Interviewer: What is the target?

Designer: An Hpt domain-containing protein from Fundidesulfovibrio, possibly just one domain of it. Every structure and binding outcome here comes from a prediction model, with nothing measured experimentally.

Interviewer: The target sequence is: MDINRVPQALRPLLPEFVASGRETLARVREAVAAGEWEAARKAAHALKGSCQLFQLRELGEAARLAEEALLRGEGAREELREFEELLEAVASGK

The starting binder, a 64-residue minibinder, is: MNEIEEIFYAAMEAFEEYFERAARKIERRGGRATEEEIEDDLEELEDAMHLMFKILFRYLEKEQ

Backbone model:
């Protein structure tokens, strides 16, 4: 994880970015469990966009792969787990 | 300029850069984009803006 790419002025926002990411990740998982694929895809879109805004490339790639799996009607379990692991690495300053 | 203003302008600059990348992607598609593809691109931009403002508002709430 290359947290050094995050602009210095945005770094104070990282705790709230992480909190928002956790909430959105939960929304994706809830939508998948309910079989609501469009809602799951839209939530994954939001994850990808926020990662790109913060220039967190590895995290954004995990979100992109999750979105692609959801578009195919797949549960994206491994992709979401990887996203979560990378998100927690941001939370711990890695 | 204070710290909160610096953060706000940095967030706006990040969004402007994101918008520029999205615009170049749309231009690269040219006239080959379907209506659904255009709608998806616009939805992505809207979602990114909402998320950035949500993060900013939560940060500001903690600073009070």
């Amino acid at each position: 994880m290359d947290i050094n790419r995050v602009p210095q002025a945005l770094r104070p926002l990282l705790p709230e970015f992480v909190a928002s990411g956790r909430e959105t990740l939960a929304r994706v998982r809830e939508a998948v469990a309910a079989g609501e694929w469009e809602a799951a895809r839209k939530a994954a879109h939001a994850l990808k966009g926020s990662c790109q805004l913060f220039q967190l490339r590895e995290l954004g790639e995990a979100a992109r792969l999750a979105e692609e799996a959801l578009l195919r009607g797949e549960g994206a379990r491994e992709e979401l787990r990887e996203f979560e692991e990378l998100l927690e690495a941001v939370a711990s300053g890695k | 300029m204070n710290e909160i203003e610096e953060i706000f302008y940095a967030a706006m600059e990040a969004f402007e850069e994101y918008f520029e990348r999205a615009a170049r992607k749309i231009e690269r598609r040219g006239g080959r984009a379907t209506e659904e593809e255009i709608e998806d691109d616009l939805e992505e931009l809207e979602d990114a803006m909402h998320l950035m403002f949500k993060i900013l508002f939560r940060y500001l709430e903690k600073e009070q």

Where does it sit?

Designer: Its two helices lie against a mostly helical surface. Target Leu13, Phe17, Leu53 and Phe54 form a hydrophobic patch, bordered by polar residues such as Glu16, Glu23, His45, Gln52 and Gln55.

Interviewer: What happens with E17W, A48V and Y59M?

Designer: Binder Glu17 hydrogen-bonds to target Gln55, Ala48 grazes Leu53, and Tyr59 rests against Pro12 and Leu13. The candidate ranks lower. It has no reliable placement, so the cause is unclear.

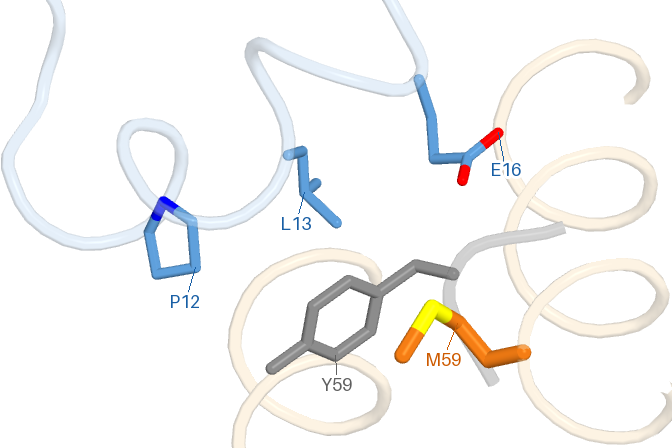
Y59M near target Pro12, Leu13 and Glu16, with old side chains gray, new ones orange and target residues blue. Dashes in these pictures mark polar contacts in a single prediction; the text goes by what most predictions agree on, which may be fewer bonds.

Interviewer: And M49K, I55L and R58K?

Designer: Binder Met49 has no lasting contact. Ile55 meets target Leu13, Glu16, Phe17 and Phe54, while Arg58 lies against Glu16 and forms a salt bridge with Glu23. Predicted affinity is about the same, so the start remains the working design. Leu55 loses Leu13, Lys58 loses Glu23, and binder Glu43 loses its bridge to target Lys42. A new hydrogen bond from binder Tyr18 to target Gln52 may compensate.

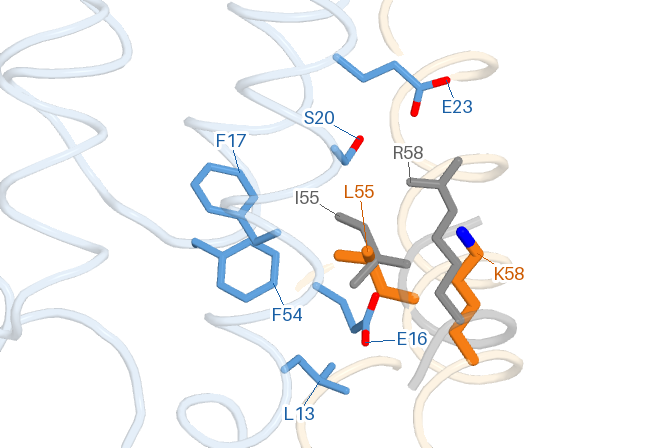
I55L and R58K near target Leu13, Glu16, Phe17, Glu23 and Phe54.

Interviewer: What about E61K?

Designer: Binder Glu61 has no consistent target contact. The ranking holds level, and the edit is not kept. Lysine makes none either, which probably explains why the charge reversal is tolerated. Elsewhere, binder Ala48 settles against target Leu53.

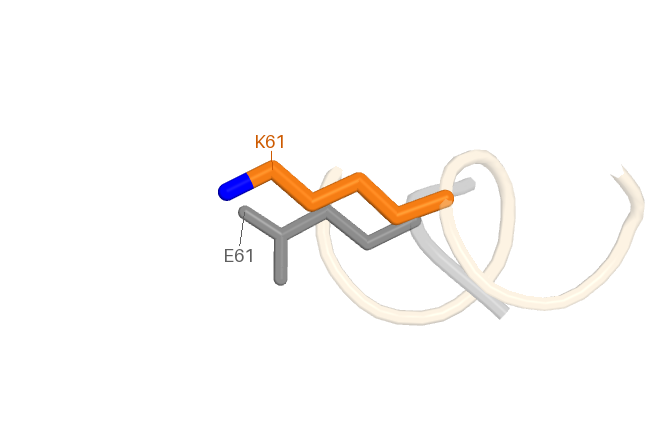
E61K, with no target residue close enough to draw.

Interviewer: Suppose I55L comes with R58L.

Designer: Binder Ile55 sits in the hydrophobic patch, with Arg58 beside target Glu16 and Glu23. This candidate is predicted to bind more weakly. Its position is uncertain, but Leu55 is tolerated alongside Lys58, so I suspect the loss of positive charge near those glutamates.

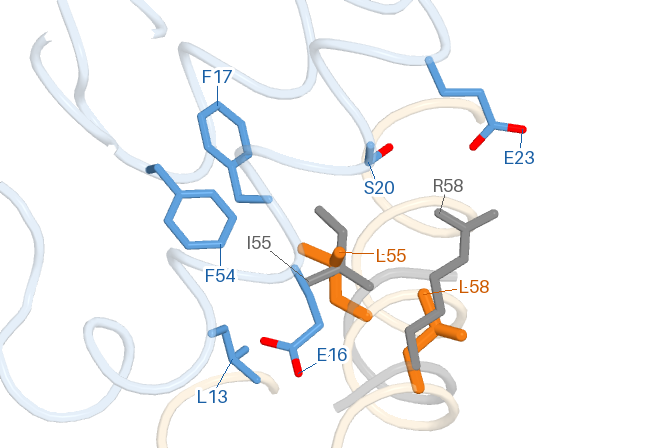
I55L and R58L near target Leu13, Glu16, Phe17, Glu23 and Phe54.

Interviewer: How about F15N, E17R and M52P?

Designer: Binder Phe15 brushes target Leu53, Glu17 bonds to Gln55, and Met52 covers Leu53 and Phe54. Predicted affinity falls, and no dependable arrangement emerges. Proline lacks the backbone hydrogen a helix needs and could distort the second helix, though the other edits may contribute.

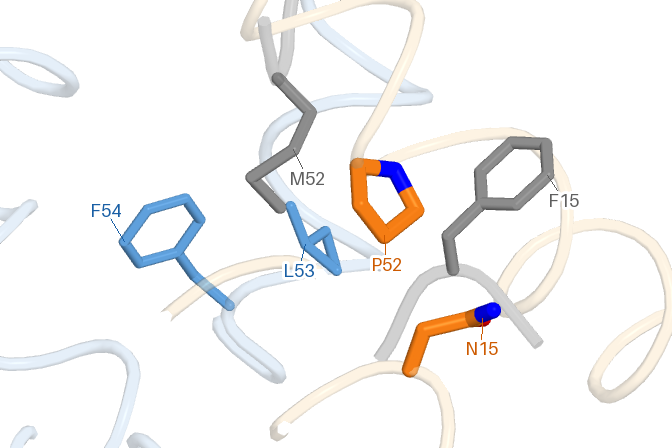
M52P and F15N near target Leu53 and Phe54.

Interviewer: And F15I alone?

Designer: Binder Phe15 has only that glancing contact with target Leu53. Predicted affinity rises, making this the working design. Ile15 has no lasting target contact. Binder Ala48 closes against Leu53, but it also does so with E61K to no benefit, so the contacts don't explain the gain.

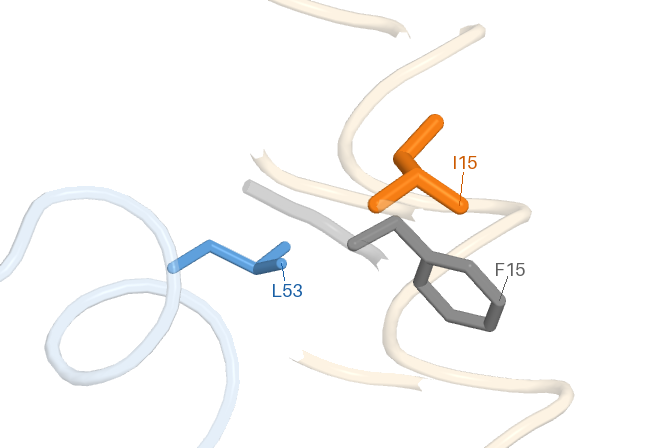
F15I near target Leu53.

Interviewer: What do E44D and Y59W do?

Designer: Binder Glu44 leans on target His45, and Tyr59 on Pro12 and Leu13. The candidate ranks higher, and both edits carry forward. Asp44 hydrogen-bonds to His45, while Trp59 keeps tyrosine's partners. The shorter acid may position its carboxylate better, or the larger ring may bury more surface.

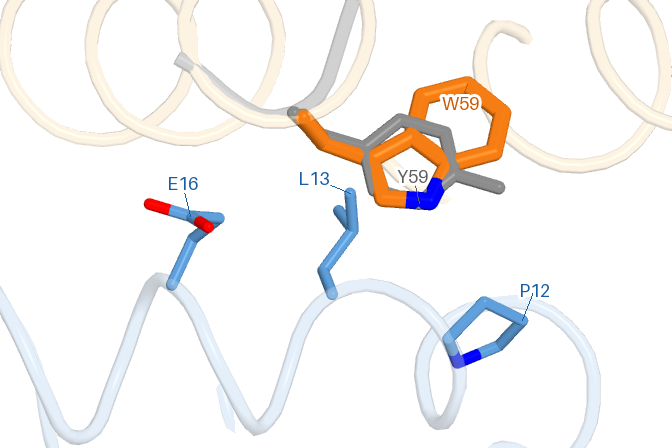
Y59W near target Pro12, Leu13 and Glu16.

Interviewer: Then A14L with Y18F?

Designer: Binder Ala14 only just reaches target Leu10 and Leu53, and Tyr18 lies against Gln52 and Leu53. The pair is predicted to bind more tightly and joins the working design. Leu14 contacts Leu10, Leu53, Phe54 and Gln55, and Phe18 keeps its neighbours without the hydroxyl, though binder Ala10 loses target Ala9. Leucine plausibly fills a hydrophobic gap, but the edits aren't separated.

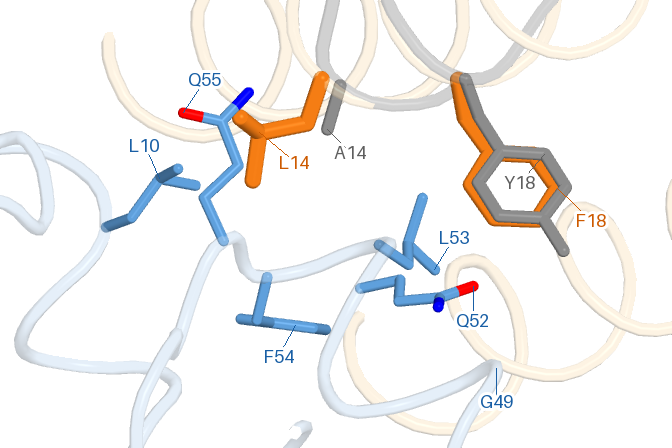
A14L and Y18F near target Leu10, Gln52, Leu53, Phe54 and Gln55.

Interviewer: What about D44F, L51I and K54E?

Designer: Binder Asp44 bonds to target His45, Leu51 touches Ser50, and Lys54 skims Ser20. Predicted affinity is far lower. Phe44 lies against His45 and Gly49 but cannot keep the hydrogen bond, Ile51 meets Ala46 and Ser50, and Glu54 has no stable partner. The lost bond may matter, as may adding negative charge near an acidic surface.

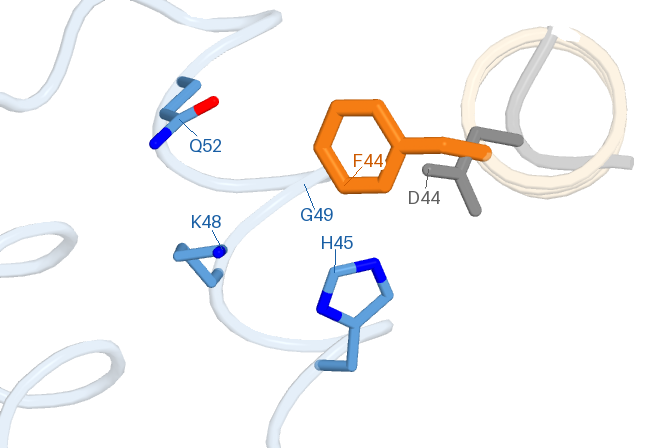
D44F near target His45, Lys48, Gly49 and Gln52.

Interviewer: And L14A with I55M?

Designer: Binder Leu14 spans target Leu10, Leu53, Phe54 and Gln55, while Ile55 touches Leu13, Glu16, Phe17 and Phe54. This one ranks lower. Ala14 retains only Leu53, and Met55 loses Leu13. Binder Glu17 and Arg21 lose hydrogen bonds to target Gln55 and the Gln52 backbone, and binder Met52 leaves Phe54. Despite small gains elsewhere, the hydrophobic centre seems less well filled.

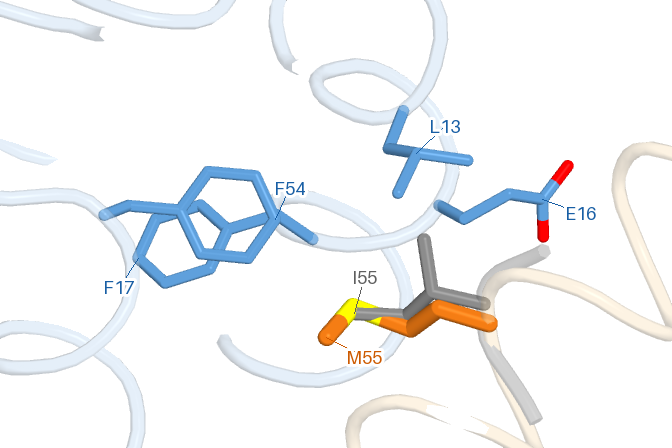
I55M near target Leu13, Glu16, Phe17 and Phe54.

Interviewer: How does A10S with D44Q fare?

Designer: Binder Ala10 contacts target Leu10, and Asp44 bonds to His45. Predicted affinity falls sharply. Ser10 still touches Leu10, but Gln44 leaves His45 for Gly49 and a hydrogen bond to Gln52. That may be a poor exchange, although serine is also less suited to helices and hydrophobic neighbours.

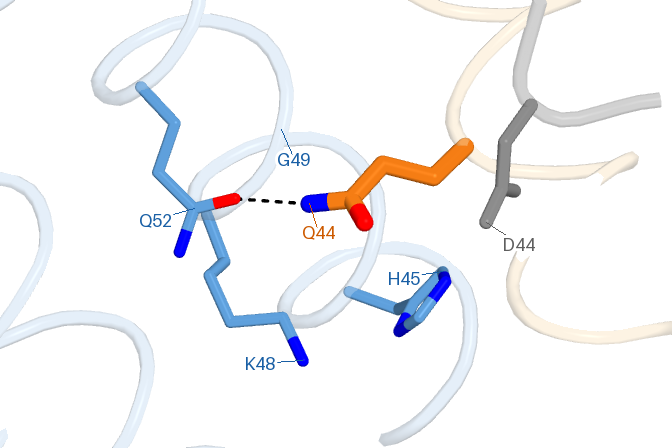
D44Q near target His45, Lys48, Gly49 and Gln52.

Interviewer: What of M12G, R58L and K62R?

Designer: Binder Met12 makes no regular target contact, while Arg58 and Lys62 form salt bridges with target Glu23 and Glu16 respectively. The candidate ranks far lower, and its placement can't be trusted. Glycine may loosen the first helix, and leucine again removes a charge facing the glutamates.

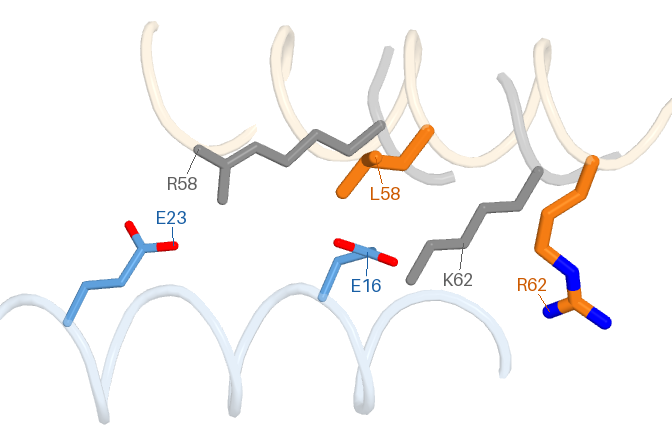
R58L and K62R near target Glu16 and Glu23, with the variant laid onto the earlier design's pose.

Interviewer: And A48G by itself?

Designer: Binder Ala48 nestles against target Leu53. With this edit, the design is predicted to bind much more weakly. Gly48 only grazes Gly49, Ser50 and Leu53. Some contacts appear elsewhere, but binder Ile7 and Leu56 lose target Pro12 and Leu13 respectively. That single methyl group probably supports both the helix and its seating.

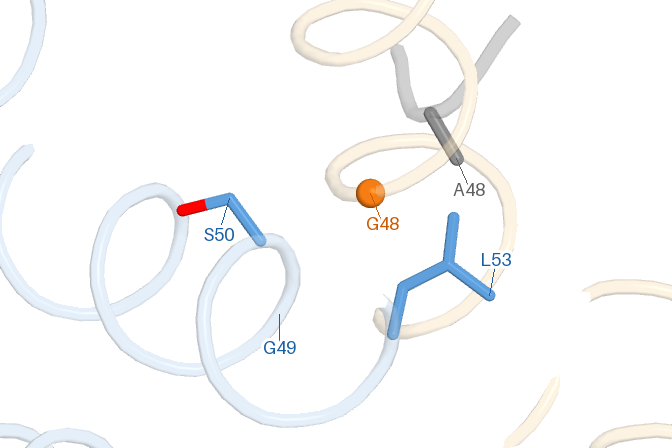
A48G near target Gly49, Ser50 and Leu53.

Interviewer: What does D40Q do?

Designer: Binder Asp40 has no persistent target contact. Predicted affinity is higher, so the edit stays. Gln40 just reaches target His45. Its extra length may help, as may glutamine's greater preference for helices.

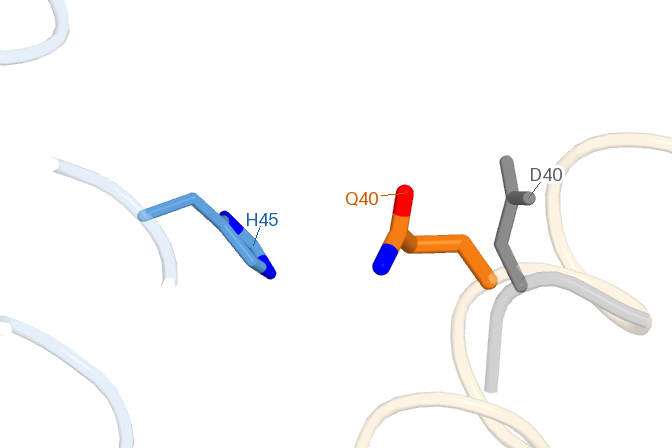
D40Q near target His45.

Interviewer: How about R21S, D44N and L56F?

Designer: Binder Arg21 bonds to the target's Gln52 backbone, Asp44 bonds to His45, and Leu56 contacts Leu13. The ranking drops steeply. Ser21 loses its bond, Phe56 only brushes Leu13, and binder Leu14 leaves target Phe54. Asn44 still hydrogen-bonds to His45, so that bond alone is not enough. The missing negative charge or the other losses could be responsible.

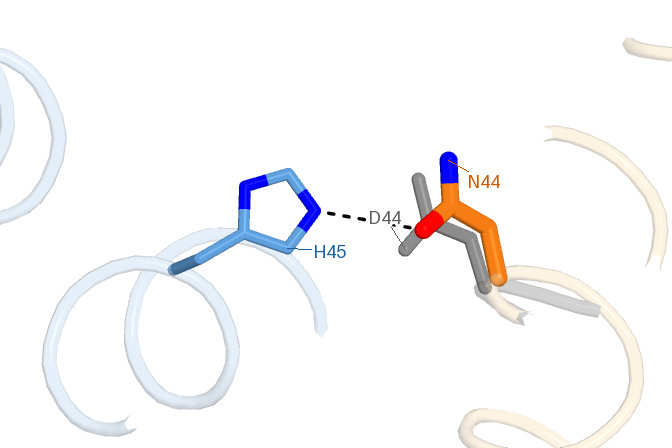
D44N near target His45.

Interviewer: And E6Q, W59F and K62R?

Designer: Binder Glu6 skims target Ala9, Trp59 covers Pro12 and Leu13, and Lys62 pairs with Glu16. Predicted affinity rises, and all three enter the working design. Gln6 and Phe59 keep the same partners. Arg62 retains the salt bridge, touches Pro15 and hydrogen-bonds to the Pro12 backbone. Its broad guanidinium group is a plausible contributor, though not an isolated one.

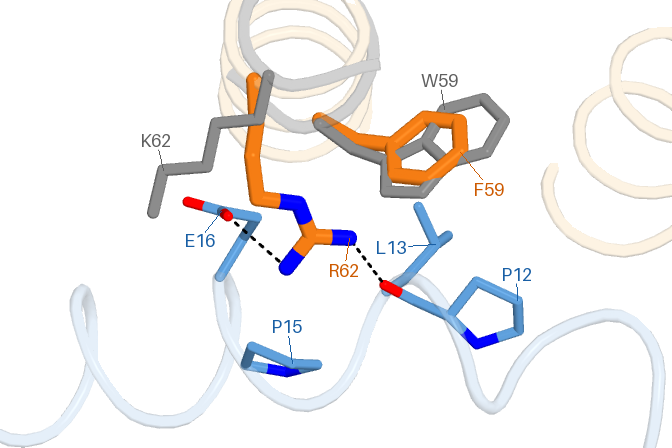
W59F and K62R near target Pro12, Leu13, Pro15 and Glu16.

Interviewer: What about K54R?

Designer: Binder Lys54 lightly touches target Glu23. Predicted affinity is essentially unchanged, so lysine stays. Arg54 finds no lasting partner, suggesting its extra reach is of little use here.

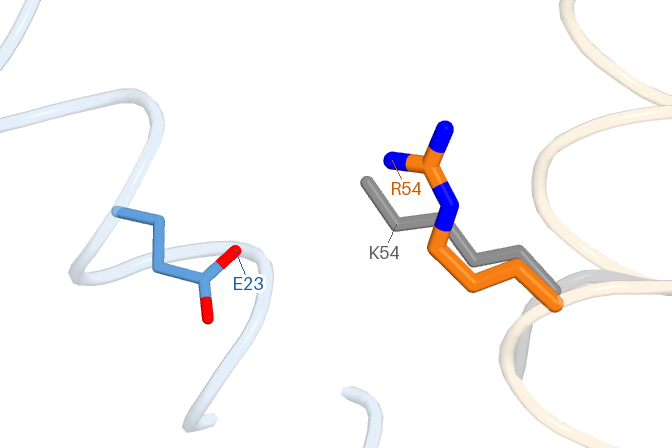
K54R near target Glu23.

Interviewer: Which design comes out best overall?

Designer: The one carrying E6Q, A14L, F15I, Y18F, D40Q, E44D, Y59F and K62R. It ranks far higher than the start, with a confidently predicted interface in which binder Gln40 also hydrogen-bonds to target His45.

Its sequence is: MNEIEQIFYAAMELIEEFFERAARKIERRGGRATEEEIEQDLEDLEDAMHLMFKILFRFLEREQ

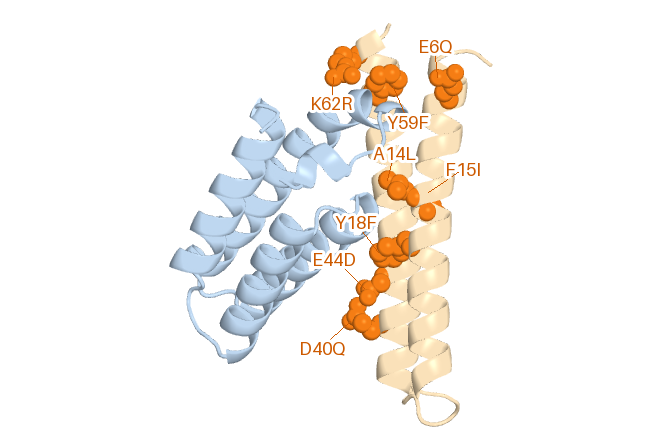
The final complex, with the target pale blue, the binder pale orange and side chains that differ from the start as orange spheres.

Interviewer: So what does this target want from a binder?

Designer: The predictions favor a well-filled hydrophobic centre. Binder Leu14, Phe18, Ala48, Met52 and Ile55 cover the patch around target Leu53 and Phe54, while Ile7, Leu56 and an aromatic ring at 59 cover the end near target Pro12 and Leu13.

Around that, they favor positive side chains at binder 58 and 62, facing target Glu23 and Glu16, and Gln40 and Asp44 beside target His45. Binder Glu17 and Arg21 supply hydrogen bonds to target Gln55 and the Gln52 backbone.

The clearest thing to avoid is glycine at binder 48. On evidence from combined edits, the predictions also disfavor other glycines or prolines within the helices, leucine at 58, shrinking Leu14, and replacing Asp44 with an uncharged residue.